A binder for this chemotaxis protein from Thermotogae faces a mixed chemical problem. The site is mostly helical, with aromatic and aliphatic side chains lying among acids and arginines, so covering the greasy parts risks burying a charge without a partner.

Target sequence: MYYRSKENGIFNFNLYSNYKAVGSRYIATRPTEQEDVVEELNSEDDAKLFEEFIWASLQRVRDYIDFKDFDSFCHGRR

Starting antibody Fv: VH: QVQLQESGPGLVKPSQTLSLTCSFSGFSLDFFPILIGWIRQPSGKGLEWLAYIDVDDEELYNPSLKSRLTISKDTSKNQVSLKITSVTAADTAVYFCARALAFAFDYWGQGTLVTVSS VL: DIQMTQSTSSLSASVGDRVTITCRASQRINRHLAWYQQKPGKAVKLLIYYASRLQSGVPSRFSGSGSGTDYTLTISSLQQEDFATYFCQQVQNLPHTFGQGTKLEIK

The predicted pose of the binder on its target:
């Protein structure tokens, strides 16, 4: 699955060994242990919500998601 | 207002196909994070997830029932349908449709009872 | 499949009580858990998602906590309208499975 970040480019999640929220950031860890910042969120709570969104999305078959999908998730209670 | 409503046959004979329709309003199935799902509850028992469908016709099925389930949608009518083939008494339940975001079901229909009986 | 166990099937309490309902997963679910309220004749209502996040429109007396395999729903001061059946659901792995439910009854 590919993710298009708001400002940090495109990430291929198949190339990473780990993903987690750390503070206000969502971090992807390479097999080499190098860390990449996928997104900088406005708060620690937003980063945790982003973590939930990504986890749910990884159970899906869709090949591409972007930050607008997360924005829709945040407002999609309608 | 977000609303979902199930409709079904009420009574189905064993070995027949059960067909259910979910009609929804107050939202459209028009962006990726929204799923429509089906859940059932046998009398006095727990809930069992059956299937999800999304805007792009991605279909996810409970593996234990996958060979008998078909989920589909009609976007022009805001409807999602579920079919269950070769029904038995074990398929007697209240059937719910619900909307999900990140697989949390935030709005549910009231459910429709389906009884499988000779 | 991940099994979800609510060890208490029925619980009696009085208005004003603090009530805790528990849910255990057969393996770690990393807080990917939701809580629901079911009343006869009414649509099922989402209370909590991601173990501890309150759904919009749900009263603040409801809270969720837990990690790993052990999760709880707490009602800090029970109200008359809170007598219902409560279910947990894991969304860590497909199939997304539910607990058997805990019926909360008036004492």
């Amino acid at each position: 699955m590919y993710y298009r970040s708001k400002e940090n480019g495109i990430f291929n999640f198949n190339l990473y060994s780990n993903y987690k929220a750390v503070g206000s950031r969502y971090i992807a860890t390479r097999p080499t242990e190098q860390e990449d910042v996928v997104e900088e969120l406005n708060s620690e709570d937003d980063a945790k919500l982003f973590e939930e969104f990504i986890w749910a999305s990884l159970q899906r078959v869709r090949d591409y998601i972007d930050f607008k999908d997360f924005d829709s998730f945040c407002h999609g209670r309608r | 207002q977000v609303q979902l409503q199930e409709s079904g046959p009420g009574l189905v004979k064993p070995s027949q196909t059960l067909s259910l329709t979910c009609s929804f309003s107050g939202f459209s199935l028009d962006f990726f994070p929204i799923l429509i799902g089906w859940i059932r509850q046998p009398s006095g028992k727990g809930l069992e997830w059956l299937a999800y469908i999304d805007v792009d016709d991605e279909e996810l099925y409970n593996p234990s029932l996958k060979s008998r389930l078909t989920i589909s949608k009609d976007t022009s009518k805001n409807q999602v349908s579920l079919k269950i083939t070769s029904v038995t008494a074990a398929d007697t339940a209240v059937y719910f449709c619900a909307r999900a975001l990140a697989f949390a079901f935030d709005y549910w229909g009231q459910g429709t009872l389906v009884t499988v009986s000779s | 499949d991940i099994q979800m166990t609510q060890s208490t099937s029925s619980l009696s309490a009085s208005v004003g009580d603090r009530v805790t309902i528990t849910c255990r997963a057969s393996q770690r679910i990393n807080r990917h858990l939701a809580w629901y309220q079911q009343k006869p004749g009414k649509a099922v209502k989402l209370l909590i998602y991601y173990a501890s996040r309150l759904q919009s429109g749900v009263p603040s007396r409801f809270s969720g906590s837990g990690s790993g395999t052990d999760y709880t729903l707490t009602i800090s001061s029970l109200q008359q309208e809170d007598f219902a059946t409560y279910f947990c659901q894991q969304v860590q792995n497909l199939p997304h499975t539910f607990g058997q439910g805990t019926k909360l009854e008036i004492k």

Every structure and outcome here is a computed prediction, with nothing measured at the bench. Binder residues carry H: for the heavy chain or L: for the light, and target residues have no prefix. Numbering runs sequentially along each chain. Each variant is built on, and compared with, the best so far, called the working design.

Problem: L:S56, in CDR-L2, only grazes R77. What does L:S56R do?

Solution: The variant ranks better and becomes the working design. The arginine lies against R78 and hydrogen-bonds to its backbone, while L:Y49 gains contact with E52. Longer reach probably helps.

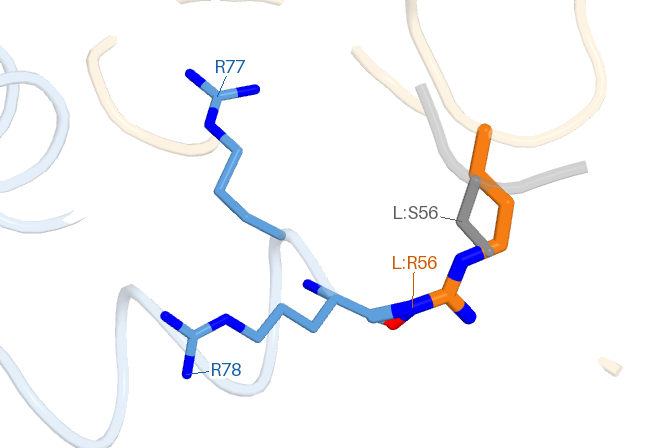
L:S56R near R77 and R78, with the old side chain gray, the new one orange and target residues blue. In every panel, a dashed line is a polar contact in that particular model; the text follows the consensus of the predictions, so the two can differ.

Problem: H:L60, in CDR-H2, brushes Q59, R60 and V61, and L:R56 holds R78. How does H:L60S with L:R56Q fare?

Solution: It ranks far worse. No reliable bound structure emerges, so contacts cannot show which substitution is responsible.

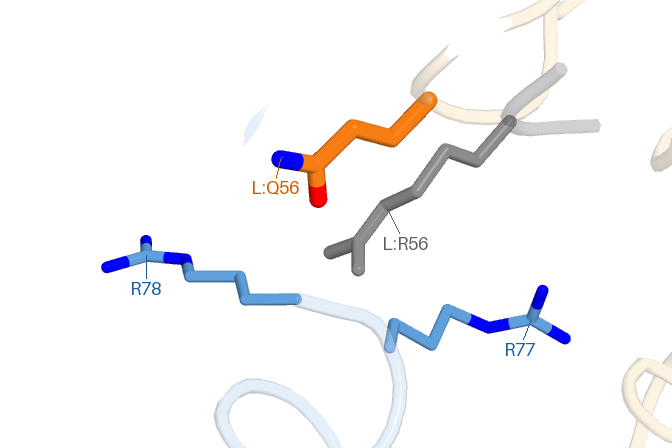
L:R56Q near R77 and R78.

Problem: H:F32, in CDR-H1, nestles among S57, R60, R62, I65 and D69. What if H:F32L accompanies L:R56L, at the R78 contact?

Solution: Binding is predicted to be much weaker, and the complex is uncertain. Leucine may underfill the ring's space, and it cannot reproduce arginine's side-chain hydrogen bonding.

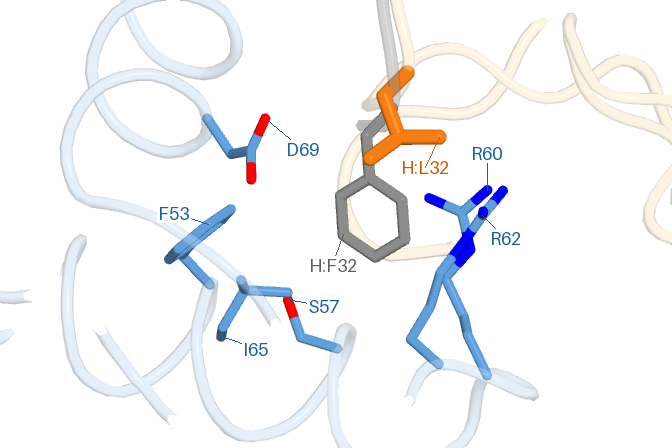
H:F32L among S57, R60, R62, I65 and D69.

Problem: H:F103, in CDR-H3, rests on A56, Q59 and R60, a stretch H:L60 skims. What follows from H:L60T with H:F103L?

Solution: The pair ranks far worse, with no dependable placement on the target. Lost hydrophobic surface at either position could explain it.

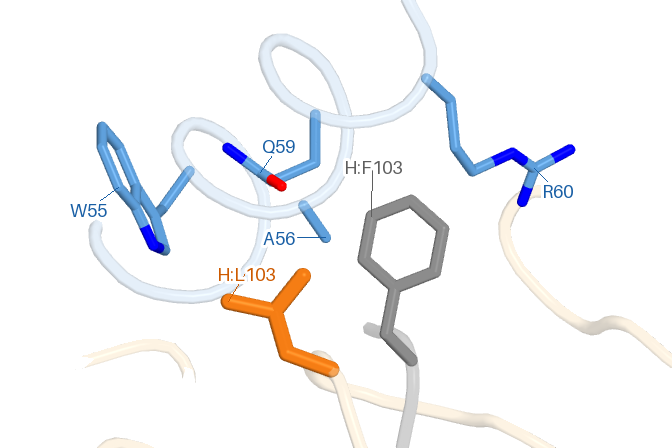
H:F103L near A56, Q59 and R60.

Problem: H:L101, in CDR-H3, touches F73, G76 and R77, and its backbone hydrogen-bonds to R77. How does H:L101F compare?

Solution: This substitution alone ranks far worse. The binding geometry is unresolved, but a larger, rigid ring may not fit where branched leucine does.

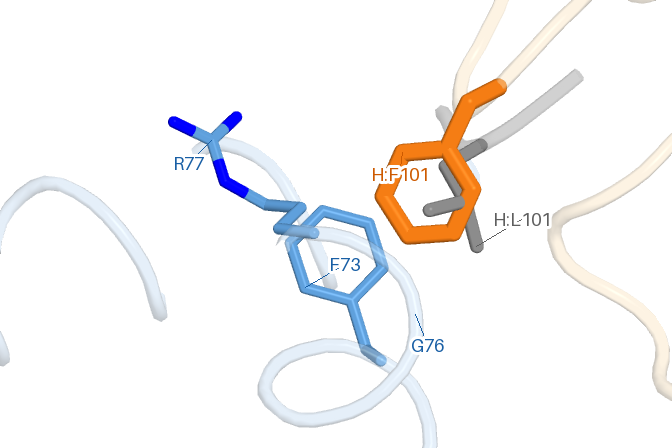
H:L101F near F73, G76 and R77.

Problem: H:L60 and H:F103 both adjoin Q59 and R60. What happens with H:L60T and H:F103M?

Solution: Predicted binding is much weaker. Threonine makes no lasting contact, and methionine keeps A56 and Q59 but loses R60. H:F32 also loses its backbone hydrogen bond to R60, suggesting a looser fit around that arginine.

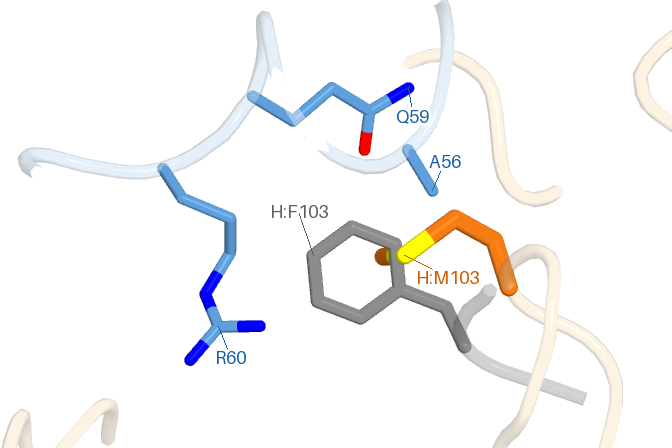
H:F103M near A56, Q59 and R60.

Problem: H:L35, in CDR-H1, touches R60, and H:A102, in CDR-H3, meets E52 and F73. What do H:L35W and H:A102Y do?

Solution: Together they rank far worse and yield no trustworthy complex. Large rings plausibly crowd the interface at one or both positions.

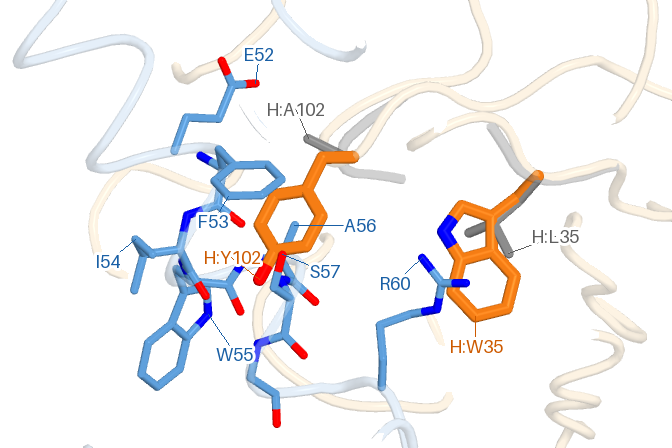
H:A102Y and H:L35W laid onto the earlier design's pose, near E52, F53, A56 and R60.

Problem: H:A104, in CDR-H3, grazes R77, while L:R53, in CDR-L2, leans on L49. How does H:A104T with L:R53S rank?

Solution: It ranks better, and both substitutions join the working design. Threonine lightly touches E52 and R77, serine has no stable contact, and L:Y49 leaves E52. These contacts do not explain the gain.

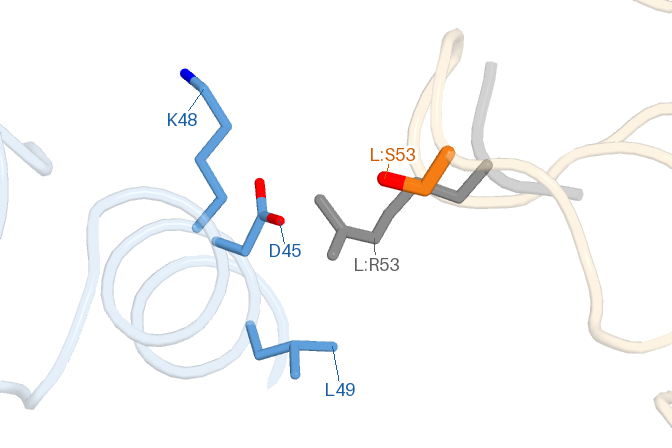
L:R53S near D45, K48 and L49.

Problem: H:A102 sits against E52 and F73, and L:R56 against R78. What comes of H:A102T with L:R56S?

Solution: The variant ranks worse. Threonine trades E52 for F53 and A56, serine gives up R78, and H:D56 loses its salt bridge to R62. Undoing the earlier gain at L:56 probably contributes.

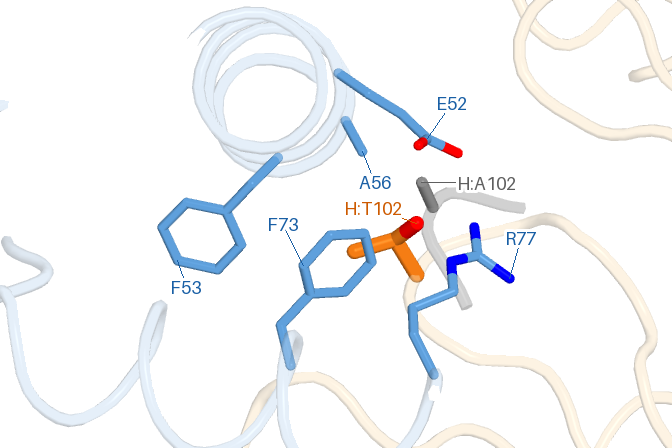
H:A102T near E52, F53, A56 and F73.

Problem: H:F32 lies against R60, while H:E58, in CDR-H2, forms a salt bridge with R60 and hydrogen-bonds to the V61 backbone. What about H:F32Y with H:E58W?

Solution: The ranking is about level, so the working design stays. Tyrosine hydrogen-bonds to S57, tryptophan lies on R60, and H:D56 gains a salt bridge to R60. These may offset the glutamate's lost bonds.

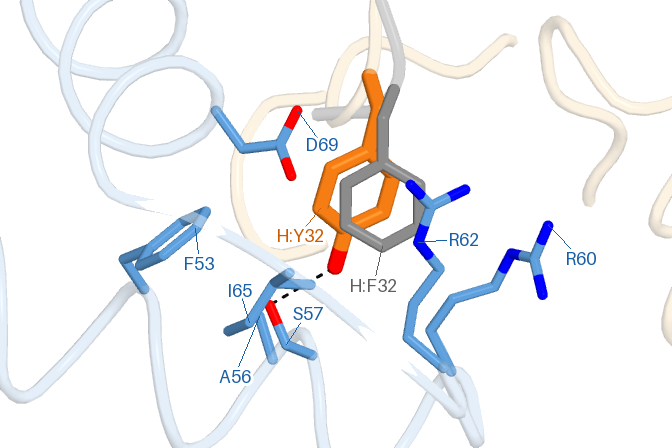
H:F32Y among F53, S57, R60, R62 and D69.

Problem: The rings of H:F32 and H:F103 both contact R60. How do H:F32D and H:F103L fare?

Solution: They rank far worse. Leucine keeps the old ring's partners. Aspartate pairs with R60 but sits near the negative D69, and H:E58 loses its own bridge to R60. Repulsion and lost packing likely outweigh the new attraction.

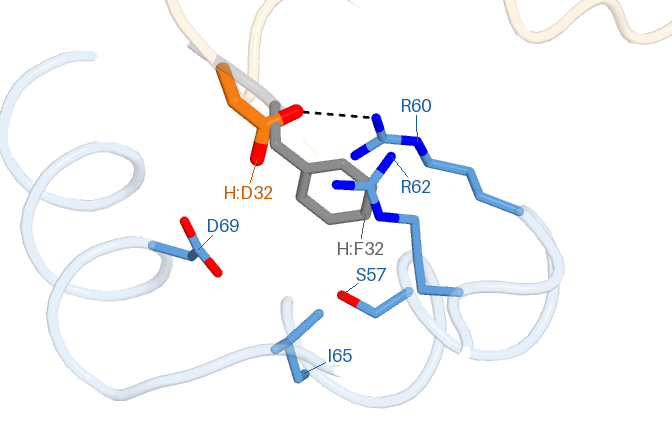
H:F32D near R60, R62, I65 and D69.

Problem: H:E59, in CDR-H2, has no consistent target contact, whereas L:R56 bonds to R78. What results from H:E59K with L:R56N?

Solution: The variant is predicted to bind more tightly, and both substitutions carry forward. Asparagine hydrogen-bonds to the R77 backbone, while lysine finds no steady partner. The new bond or an indirect effect of charge could be responsible.

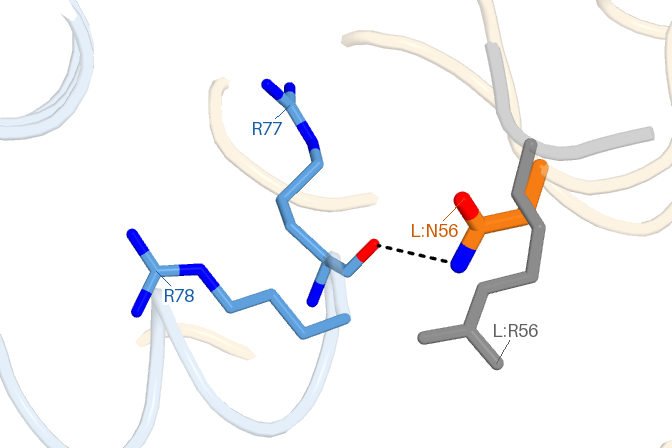
L:R56N near R77 and R78.

Problem: H:P33, in CDR-H1, rests against D69, S72 and F73. What does H:P33G do?

Solution: It ranks far worse. Glycine maintains none of those contacts, and L:N56 loses its bond to R77. Proline probably supplies both packing surface and loop stiffness.

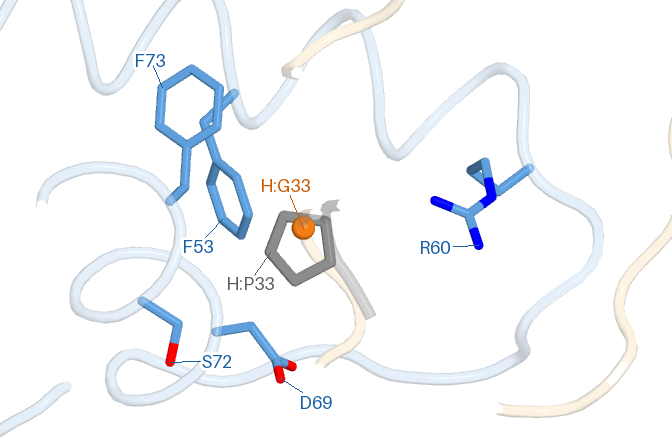
H:P33G near D69, S72 and F73.

Problem: H:F31, in CDR-H1, shares S72 with H:P33. How does H:F31Y with H:P33L compare?

Solution: Much weaker binding is predicted. Tyrosine adds H75 and G76, and leucine reaches F53, A56 and R60, but H:L35 loses R60 and L:N56 its R77 bond. The new contacts may come at the cost of a distorted fit.

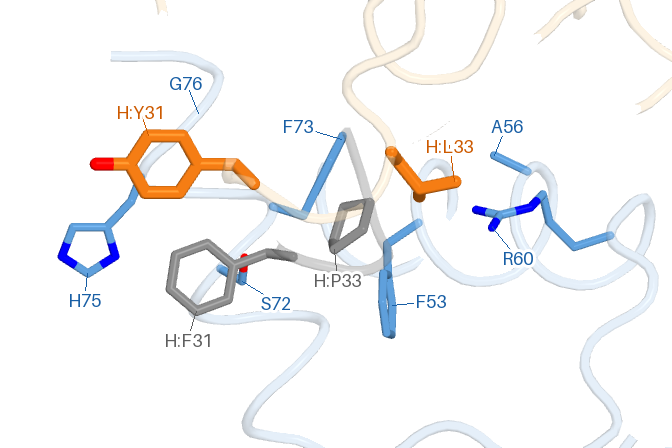
H:P33L and H:F31Y near F53, R60, S72, F73 and H75.

Problem: H:L101 covers F73, G76 and R77, while L:N93, in CDR-L3, skims W55 and Q59. What follows from H:L101D with L:N93D?

Solution: The pair ranks far worse. L:D93 stays peripheral, whereas H:D101 keeps its backbone bond but packs only against F73. Placing a charge on that hydrophobic surface is a likely cost.

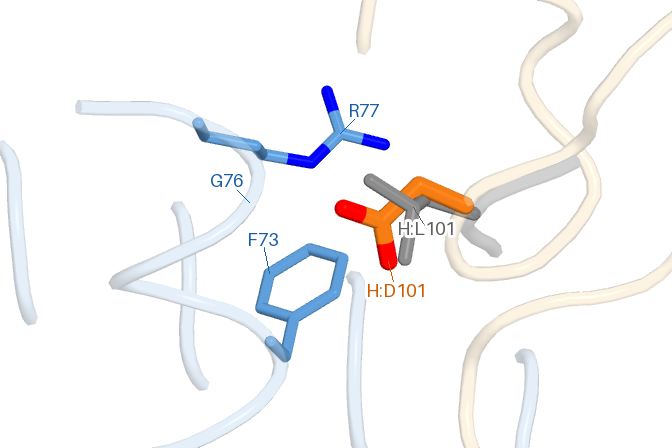
H:L101D near F73, G76 and R77.

Problem: H:F31 contacts S72, beside the F73 patch under H:L101. What do H:F31S and H:L101Q do?

Solution: They rank worse. Serine scarcely reaches S72, and glutamine hydrogen-bonds to the G76 backbone but stops packing against R77. The added bond apparently does not repay the lost nonpolar contact.

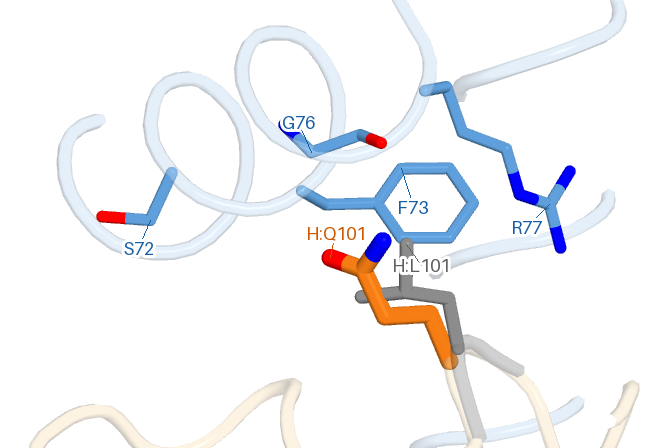
H:L101Q near F73, G76 and R77.

Problem: H:F31 meets S72, and H:A102 meets E52 and F73. How does H:F31Y with H:A102T fare?

Solution: It is predicted to bind more weakly. Tyrosine keeps S72, threonine exchanges E52 for A56, and H:L101 loses its backbone bond to R77. The branched threonine may nudge CDR-H3 out of place.

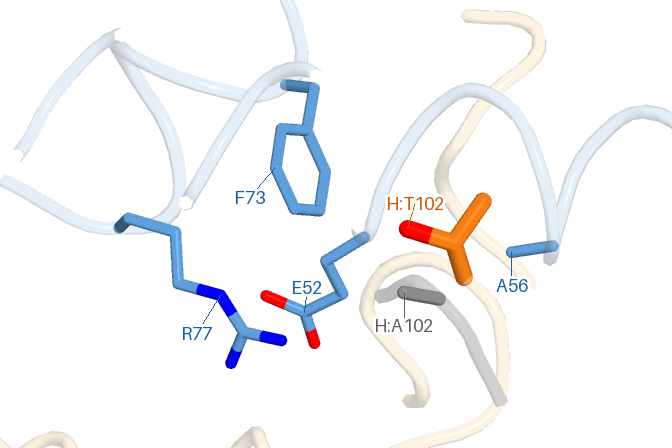
H:A102T near E52, A56, F73 and R77.

Problem: H:L60 brushes Q59 through V61, and H:L101 lies on F73, G76 and R77. What happens with H:L60P and H:L101Y?

Solution: The variant ranks far worse, and its placement is uncertain. Proline could strain CDR-H2, and tyrosine may fit as poorly as phenylalanine seems to at H:101.

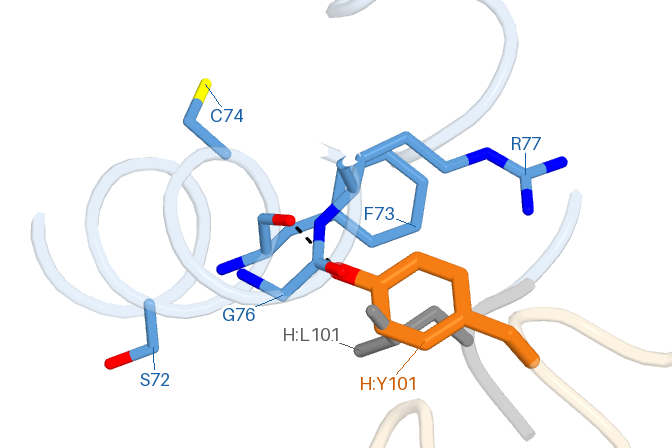
H:L101Y near F73, G76 and R77.

The best design overall carries H:E59K, H:A104T, L:R53S and L:S56N. It ranks far better than the start, and its interface is confidently predicted.

Final sequence: VH: QVQLQESGPGLVKPSQTLSLTCSFSGFSLDFFPILIGWIRQPSGKGLEWLAYIDVDDEKLYNPSLKSRLTISKDTSKNQVSLKITSVTAADTAVYFCARALAFTFDYWGQGTLVTVSS VL: DIQMTQSTSSLSASVGDRVTITCRASQRINRHLAWYQQKPGKAVKLLIYYASSLQNGVPSRFSGSGSGTDYTLTISSLQQEDFATYFCQQVQNLPHTFGQGTKLEIK

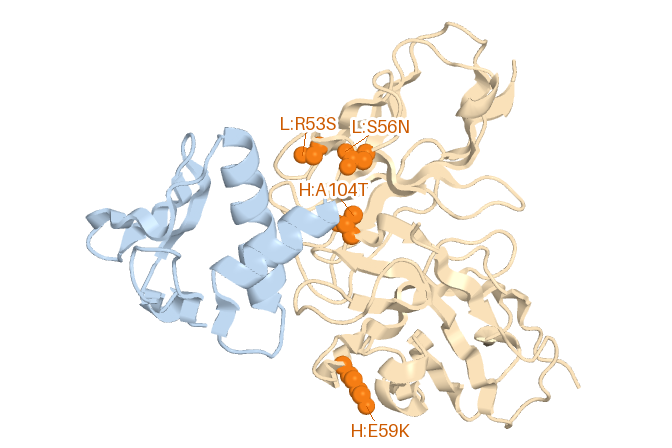
The whole final complex, with the target pale blue, the binder pale orange and side chains that differ from the start as orange spheres.

The predictions favor a binder that surrounds R60 with aromatic rings at H:32 and H:103 and nearby acids such as H:D54 and H:E58. Against F73 they favor proline at H:33, leucine at H:101 and a small alanine at H:102, with single substitutions supporting the first two. In the light chain, L:Y50 bonds to E51, CDR-L3 bonds to W55 and Q59, and L:56 appears best served by a side chain that hydrogen-bonds to the backbone of the target's tail.

They disfavor rings or polar groups at H:101, extra bulk at H:35 and H:102, an acid facing D69, and replacement of H:L60, although most of this evidence comes from paired substitutions. Predicted binding is tightest when the central packing is preserved and substitutions fall around its rim.